The target is an antibiotic biosynthesis monooxygenase from Leifsonia sp. LS1, or possibly one domain of it. The site spans helices, strands and a connecting loop, and the binder is a nanobody.

Target sequence: MTMSTTLIATFTARAGEGATVARLIATYADVVRSEPGNERFEPFTDAEDDHRFVVVESYRDDDAFAAHLEARANADFNTELLHHIVEPASVLQFLHPAGA

Starting nanobody: QVQLQESGGGLVQPGGSLRLSCAASGLINTIIYMGWFRQAPGKEREFVAMILTGISKTDYADSVKGRFTISRDNGKNTVYLQMDSLKPEDTAVYYCAAMYLGSTGPRGQEEYASWGQGTQVTVSS

In silico complex, binder last:
């Protein structure tokens, strides 16, 4: 009996770097979607601000999410991302199904 | 980023118990792991325990497994370390730490970017 781990990640590209961040997350999304435990990894920008990113993520269970965090690709992506965003790291919000 | 404040240290006899608290303030939603490390006099700082925020996944150093329990308030900014069956070799300064990025080695102190000032635990007969 396992519950999916669902979260959103948000971050804001530095001024003029929206296209750079978009390319980084799009390339990374292909890698994340190939993880055995990933169920969803969908990057978006705010409809009125293409520098504000929201990524919707889901993983089979908490172990799958932990494995994602421990992957080399995750470390490499985050190290590069930090050069291009205003926050010190992605801002995470973990979610439960409404009405569960 | 965040500010971390430990409390709950003290002097205790062998076999006793203490509960450490670590309060985080600031941009707490950027934290991936909260952990406890300790440093005895003349020794390197060593991993004790960690909790992956947002979920209840935990990890412990072998030397404390079964005696120490890390936990946190639901949706809150406070992490606890319950220390039972304390031994003289548990004497150390205990540090709370926060990690903002995923890591291939989440037990490594170099992965943690924010640190508290430490709280002294002394186990003495």
């Amino acid at each position: 009996m396992t519950m999916s781990t669902t979260l959103i990640a948000t971050f804001t590209a530095r001024a003029g770097e929206g296209a750079t961040v978009a390319r980084l997350i799009a390339t990374y999304a292909d890698v994340v979607r190939s993880e055995p435990g990933n169920e969803r990894f969908e990057p978006f920008t705010d409809a009125e601000d293409d520098h504000r990113f929201v990524v919707v993520e889901s993983y089979r269970d908490d172990d799958a999410f932990a494995a994602h965090l421990e992957a080399r690709a995750n470390a490499d992506f985050n190290t590069e991302l930090l050069h291009h965003i205003v926050e010190p790291a992605s801002v995470l919000q973990f979610l439960h199904p409404a009405g569960a | 980023q965040v500010q971390l404040q430990e409390s709950g240290g003290g002097l205790v006899q062998p076999g006793g118990s203490l509960r450490l608290s670590c309060a985080a303030s600031g941009l707490i939603n950027t934290i991936i792991y909260m952990g406890w490390f300790r440093q005895a006099p003349g020794k390197e700082r060593e991993f004790v325990a960690m909790i992956l925020t947002g979920i209840s996944k935990t990890d412990y150093a072998d030397s404390v497994k079964g005696r120490f329990t890390i936990s946190r308030d639901n949706g809150k900014n406070t992490v606890y370390l319950q220390m039972d069956s304390l031994k003289p070799e548990d004497t150390a300064v205990y540090y709370c730490a926060a990690m903002y990025l995923g890591s291939t080695g989440p037990r490594g102190q170099e992965e943690y970017a924010s640190w508290g000032q430490g709280t002294q635990v002394t186990v003495s007969s």

Numbering runs sequentially along each chain, not by an antibody scheme. All structures and binding effects come from computation, not measurement. Each variant is compared with the incumbent, the best design so far.

## Positions 53 and 55

Q: What does T53P/I55N do in CDR2?

A: Computed binding goes down. The binder's Ile55 lies against target Asp62 and Phe94, whereas polar Asn keeps only Asp62. Pro53 also gives up threonine's faint touch on Phe94. Either change could be responsible.

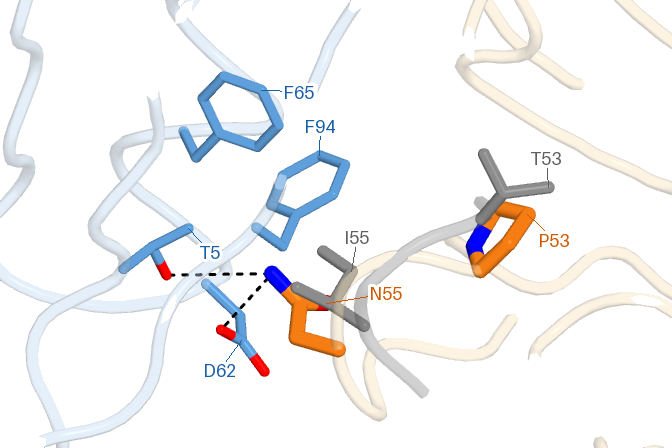
T53P/I55N near target Asp62, Phe65 and Phe94, with old side chains gray, new ones orange and target residues blue. These views use one predicted model apiece and draw its polar contacts as dashes; the discussion ignores those that don't recur across predictions.

## Position 104

Q: How does T104P fare in CDR3?

A: It is predicted to bind better and becomes the incumbent. Threonine only grazes target Glu70, Ala71 and Arg72, while proline settles against Arg72. Its rigid ring may also steady the loop.

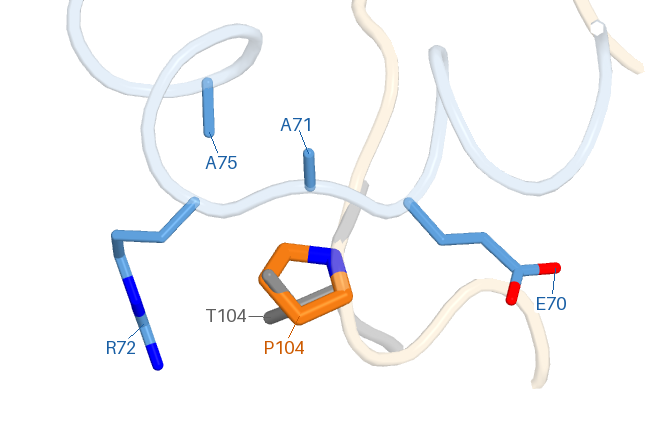
T104P near target Glu70, Ala71 and Arg72.

## Positions 101 and 111

Q: What follows from L101P/E111D in CDR3?

A: The predicted effect is strongly negative. The binder's Leu101 rests on target Asn78 and Leu82, but proline meets Ala89 instead. Neither Glu nor Asp at binder position 111 makes steady contact.

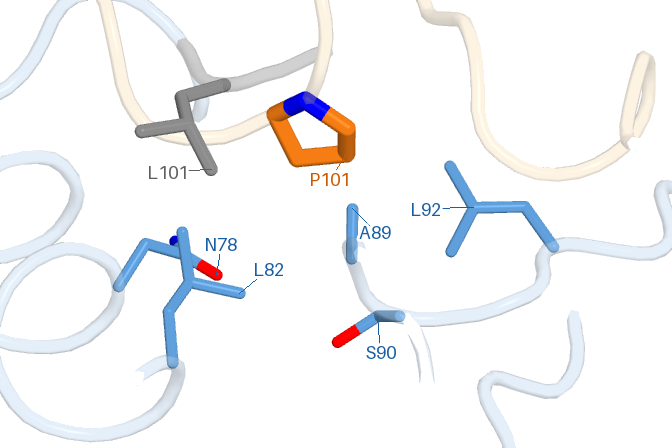
L101P near target Asn78, Leu82 and Ala89.

## Glutamine at 104

Q: What happens with P104Q?

A: It underperforms in silico. Flexible glutamine only brushes target Arg72, where proline fits closely. The backbone hydrogen bond between binder Ser103 and target Leu69 also disappears, suggesting a shifted loop.

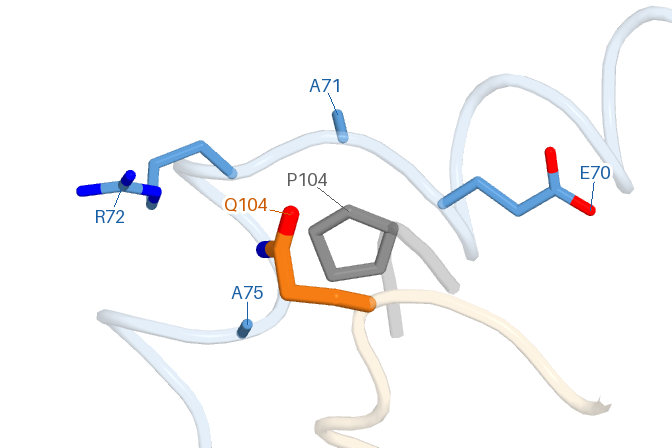
P104Q near target Glu70, Arg72 and Ala75.

## Position 101

Q: What does L101P do alone?

A: It is a far poorer predicted binder, so the earlier drop does not require E111D. Proline again leaves target Asn78 and Leu82, and the binder loses its Ser103 hydrogen bond and Pro104 packing. The ring probably both lacks leucine's reach and distorts CDR3.

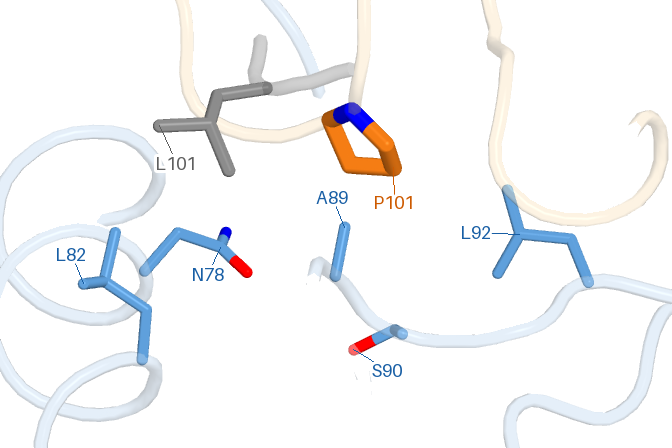
L101P near target Asn78, Leu82 and Leu92.

## Glycine at 104

Q: How does P104G compare?

A: Computed binding falls. Glycine has no side chain to lay against target Arg72, and binder Leu101 slips off target Leu82. As with glutamine, the Ser103 hydrogen bond goes, consistent with proline holding CDR3 in shape.

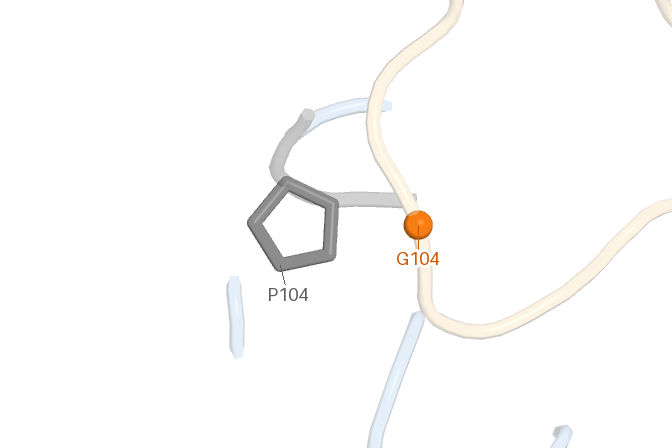
P104G, with the old binder laid onto the new pose and no target residue near enough to draw.

## Positions 55 and 102

Q: What is the effect of I55V/G102A?

A: The variant is predicted to bind worse. Binder Val55 retains isoleucine's contacts with target Asp62 and Phe94. Ala102 presses on target Leu69, which glycine only skims, and neighbouring Ser103 loses its hydrogen bond. Crowding by the added methyl is plausible, but neither change is isolated.

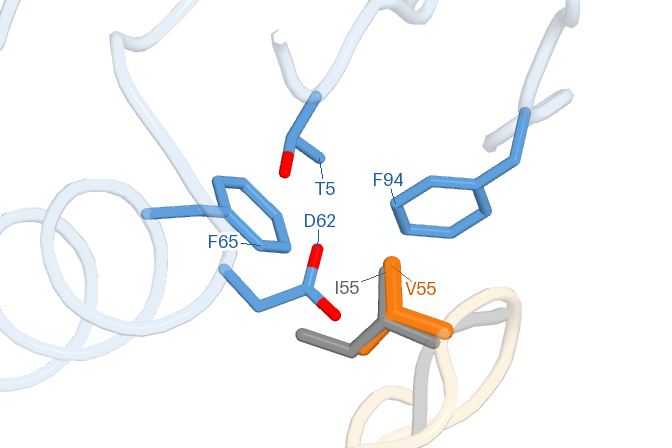
I55V near target Asp62, Phe65 and Phe94.

## Position 32

Q: What does I32V do in CDR1?

A: Computed binding is about the same, and the incumbent stays. The shorter valine keeps target Leu69 but no longer reaches Leu92, a contact that seems dispensable.

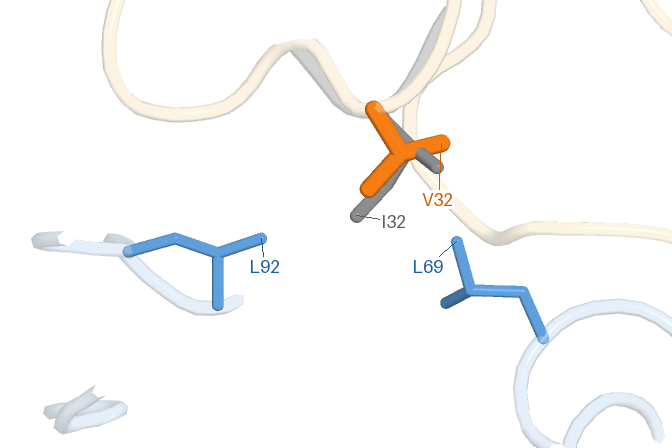
I32V near target Leu69 and Leu92.

## Positions 30 and 33

Q: How does T30E/Y33V fare in CDR1?

A: It underperforms badly in silico. Binder Glu30 keeps threonine's contacts with target Ala89 and Val91 and adds Pro88. Val33 loses tyrosine's hold on target Leu69, and binder Leu52 leaves target Phe65. Removing the aromatic ring is a likely cause, though the new charge may contribute.

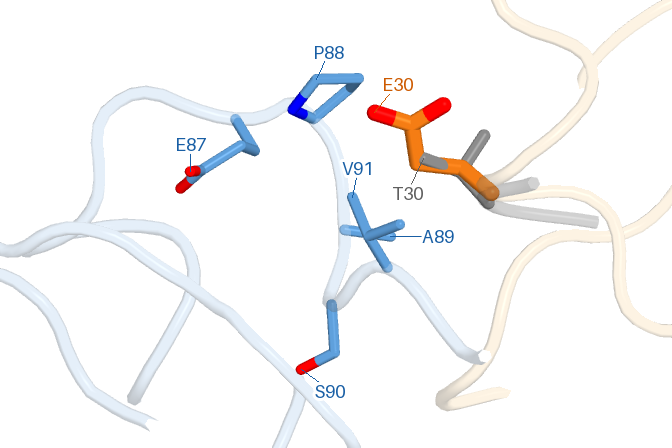
T30E near target Pro88, Ala89 and Val91.

## Positions 55 and 104

Q: What comes of I55G/P104V?

A: The predicted effect is negative. Binder Gly55 loses target Phe94 and scarcely meets Asp62, although neighbouring Ser56 gains a backbone hydrogen bond to Asp62. Val104 lacks proline's contact with target Arg72. The other replacements of Pro104 suggest this could explain the decline.

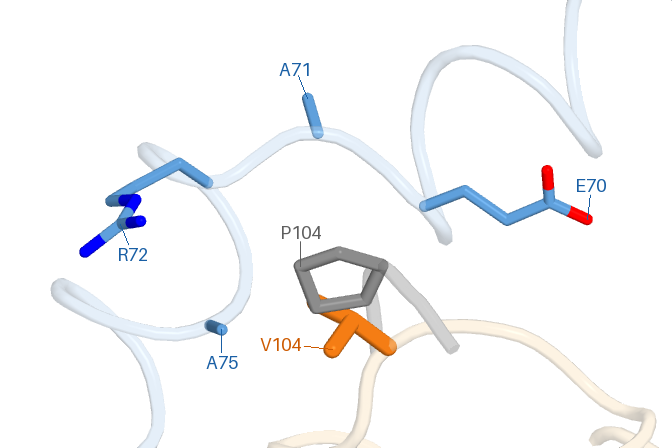
P104V near target Glu70, Ala71 and Ala75.

## Alanine at 53

Q: What happens with T53A?

A: Predicted binding holds level, so the change is not kept. Both residues merely graze target Phe94, and threonine's hydroxyl appears to add little here.

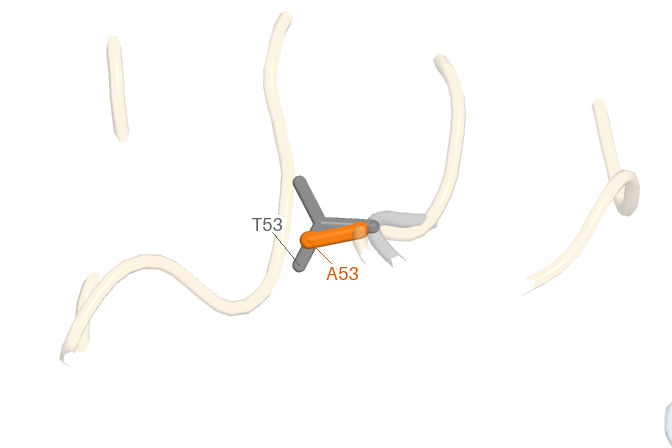
T53A, with no target residue near enough to draw.

## Positions 52 and 55

Q: How does L52G/I55E compare?

A: It is a poorer predicted binder. Glycine removes binder Leu52's packing against target Phe65, Ala66 and Leu69. Glu55 trades target Phe94 for a hydrogen bond to His96, but brings negative charge close to Asp62. Lost hydrophobic contact and repulsion may both count.

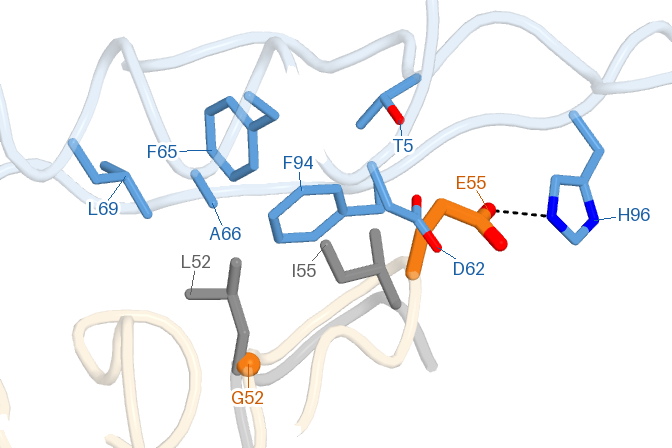
L52G/I55E near target Asp62, Phe65, Leu69, Phe94 and His96.

## Valine at 53

Q: What does T53V do?

A: Computed binding is essentially unchanged, and the incumbent remains. Valine swaps threonine's hydroxyl for a methyl and loses the marginal touch on target Phe94, apparently at little cost.

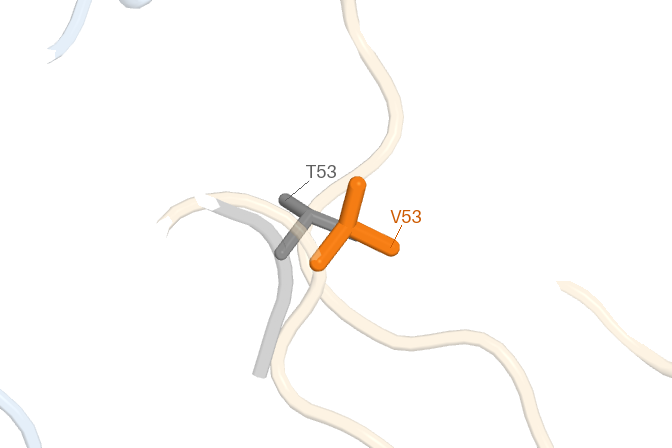
T53V, with no target residue close enough to show.

## Positions 52 and 106

Q: What follows from L52F/P106V?

A: The variant is predicted to bind worse. Binder Phe52 keeps target Ala66 and Leu69 but loses Phe65, perhaps because its flat ring fits differently from leucine. In CDR3, Val106 gives up proline's contact with target Glu70, and Pro104 leaves Arg72. The two effects cannot be separated.

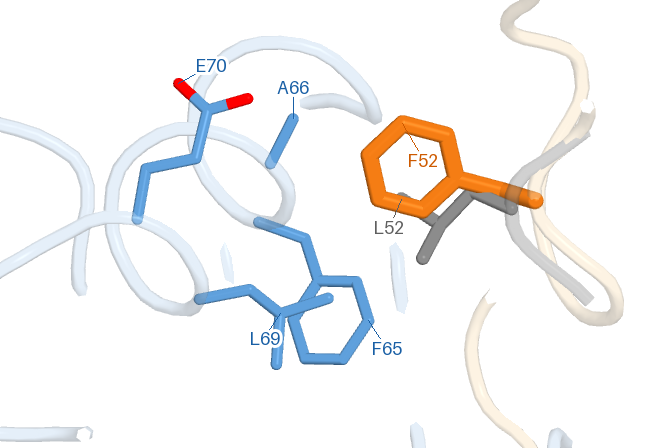
L52F near target Phe65, Ala66 and Leu69.

## Histidine at 30

Q: How does T30H fare?

A: The predicted effect is neutral, and threonine stays. Histidine adds contacts with target Glu87 and Pro88 and a hydrogen bond to the Ala89 backbone. However, binder Asn29 loses its backbone hydrogen bond to target Leu92, and other CDR1 packing goes too. Gains and losses may cancel.

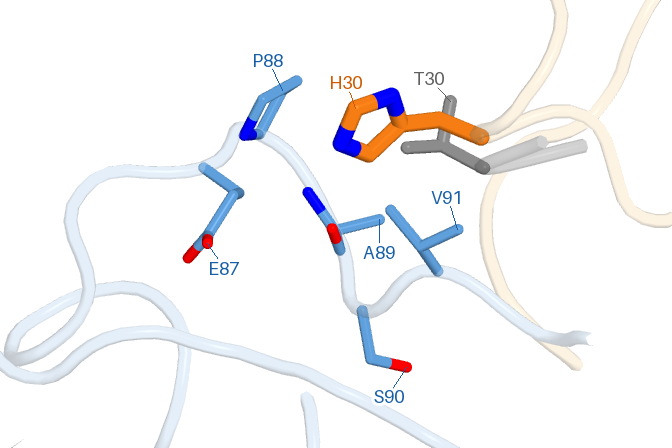
T30H near target Glu87, Pro88, Ala89 and Val91.

## Positions 32 and 55

Q: What is the effect of I32V/I55G?

A: It outperforms the incumbent in silico and replaces it. Binder Val32 loses target Leu92 and Gly55 loses Phe94, but their neighbours rearrange. Binder Thr53 now lies against Phe94, Leu52 moves from target Ala66 and Leu69 to Asp62, and Tyr33 exchanges Leu69 for a hydrogen bond to target Glu70. Glycine may let CDR2 reseat. I32V alone was neutral, but I55G is never tested alone, so the gain belongs to the pair.

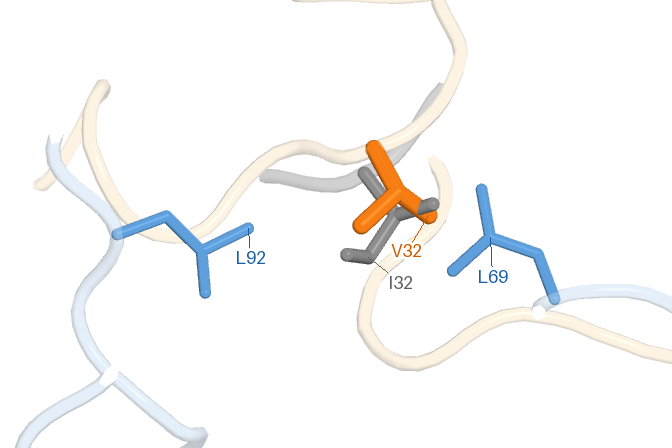
I32V near target Leu69 and Leu92.

## Position 53 revisited

Q: What does T53A do in this new background?

A: Computed binding goes up, and the change is kept. Both residues sit against target Phe94, so the contacts do not explain the gain. With position 53 now closer to that ring, a small nonpolar methyl may suit it better than a hydroxyl-bearing side chain.

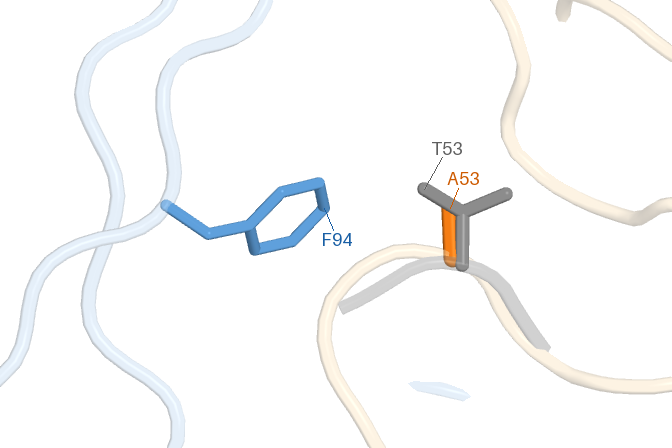
T53A beside target Phe94.

## Position 101 revisited

Q: How does L101P fare on this incumbent?

A: It is predicted to bind far worse. Binder Leu101 now packs against target Asn78, Leu82 and Ala89, and its backbone hydrogen-bonds to Asn74 and Asn78. Proline, which has no backbone NH to donate, retains only glancing contacts, and the Ser103 hydrogen bond is lost again.

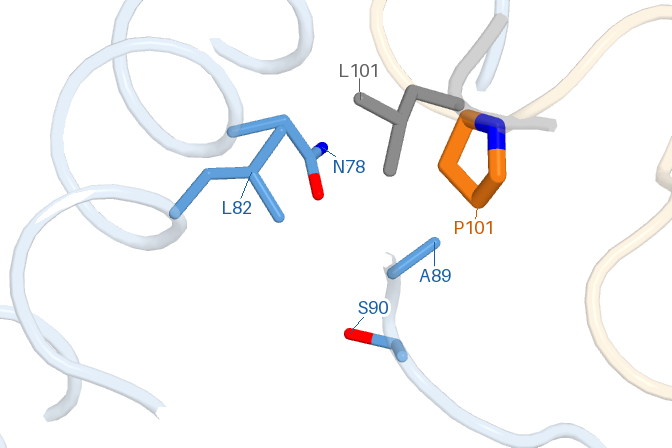
L101P near target Asn78, Leu82 and Ala89.

## What the target wants

The best design carries I32V/T53A/I55G/T104P. It is predicted to bind far better than the start, with a confidently modelled interface.

Final nanobody: QVQLQESGGGLVQPGGSLRLSCAASGLINTIVYMGWFRQAPGKEREFVAMILAGGSKTDYADSVKGRFTISRDNGKNTVYLQMDSLKPEDTAVYYCAAMYLGSPGPRGQEEYASWGQGTQVTVSS

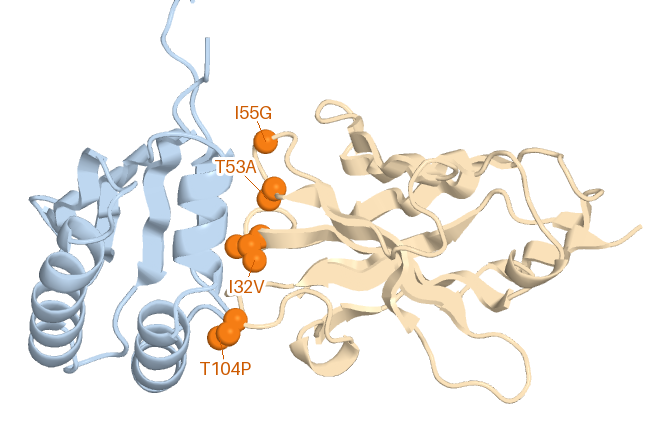
The final complex, with the target pale blue, the binder pale orange and the changed side chains as orange spheres.

In CDR3, the predictions favor leucine at 101, supplying hydrophobic bulk toward target Leu82 and backbone hydrogen bonds to Asn74 and Asn78. They also favor a loop shape that lets Ser103 bond with the target's Leu69 backbone. Proline is preferred at 104, although its Arg72 contact does not persist in the final model.

In CDR2, they favor small Ala53 against target Phe94 when Val32 and Gly55 are present. Binder Leu52 covers target Asp62 and Phe65, and Lys57 forms a salt bridge with target Asp63, though that lysine is never varied. In CDR1, Val32 suffices against target Leu69, Tyr33 hydrogen-bonds to target Glu70, and Asn29 pairs with the target's Leu92 backbone.

The predictions argue most clearly against proline at binder position 101, followed by glutamine or glycine at 104. On weaker evidence from paired changes, they also discourage shrinking Tyr33 or Leu52 and placing an acid at 55, beside target Asp62.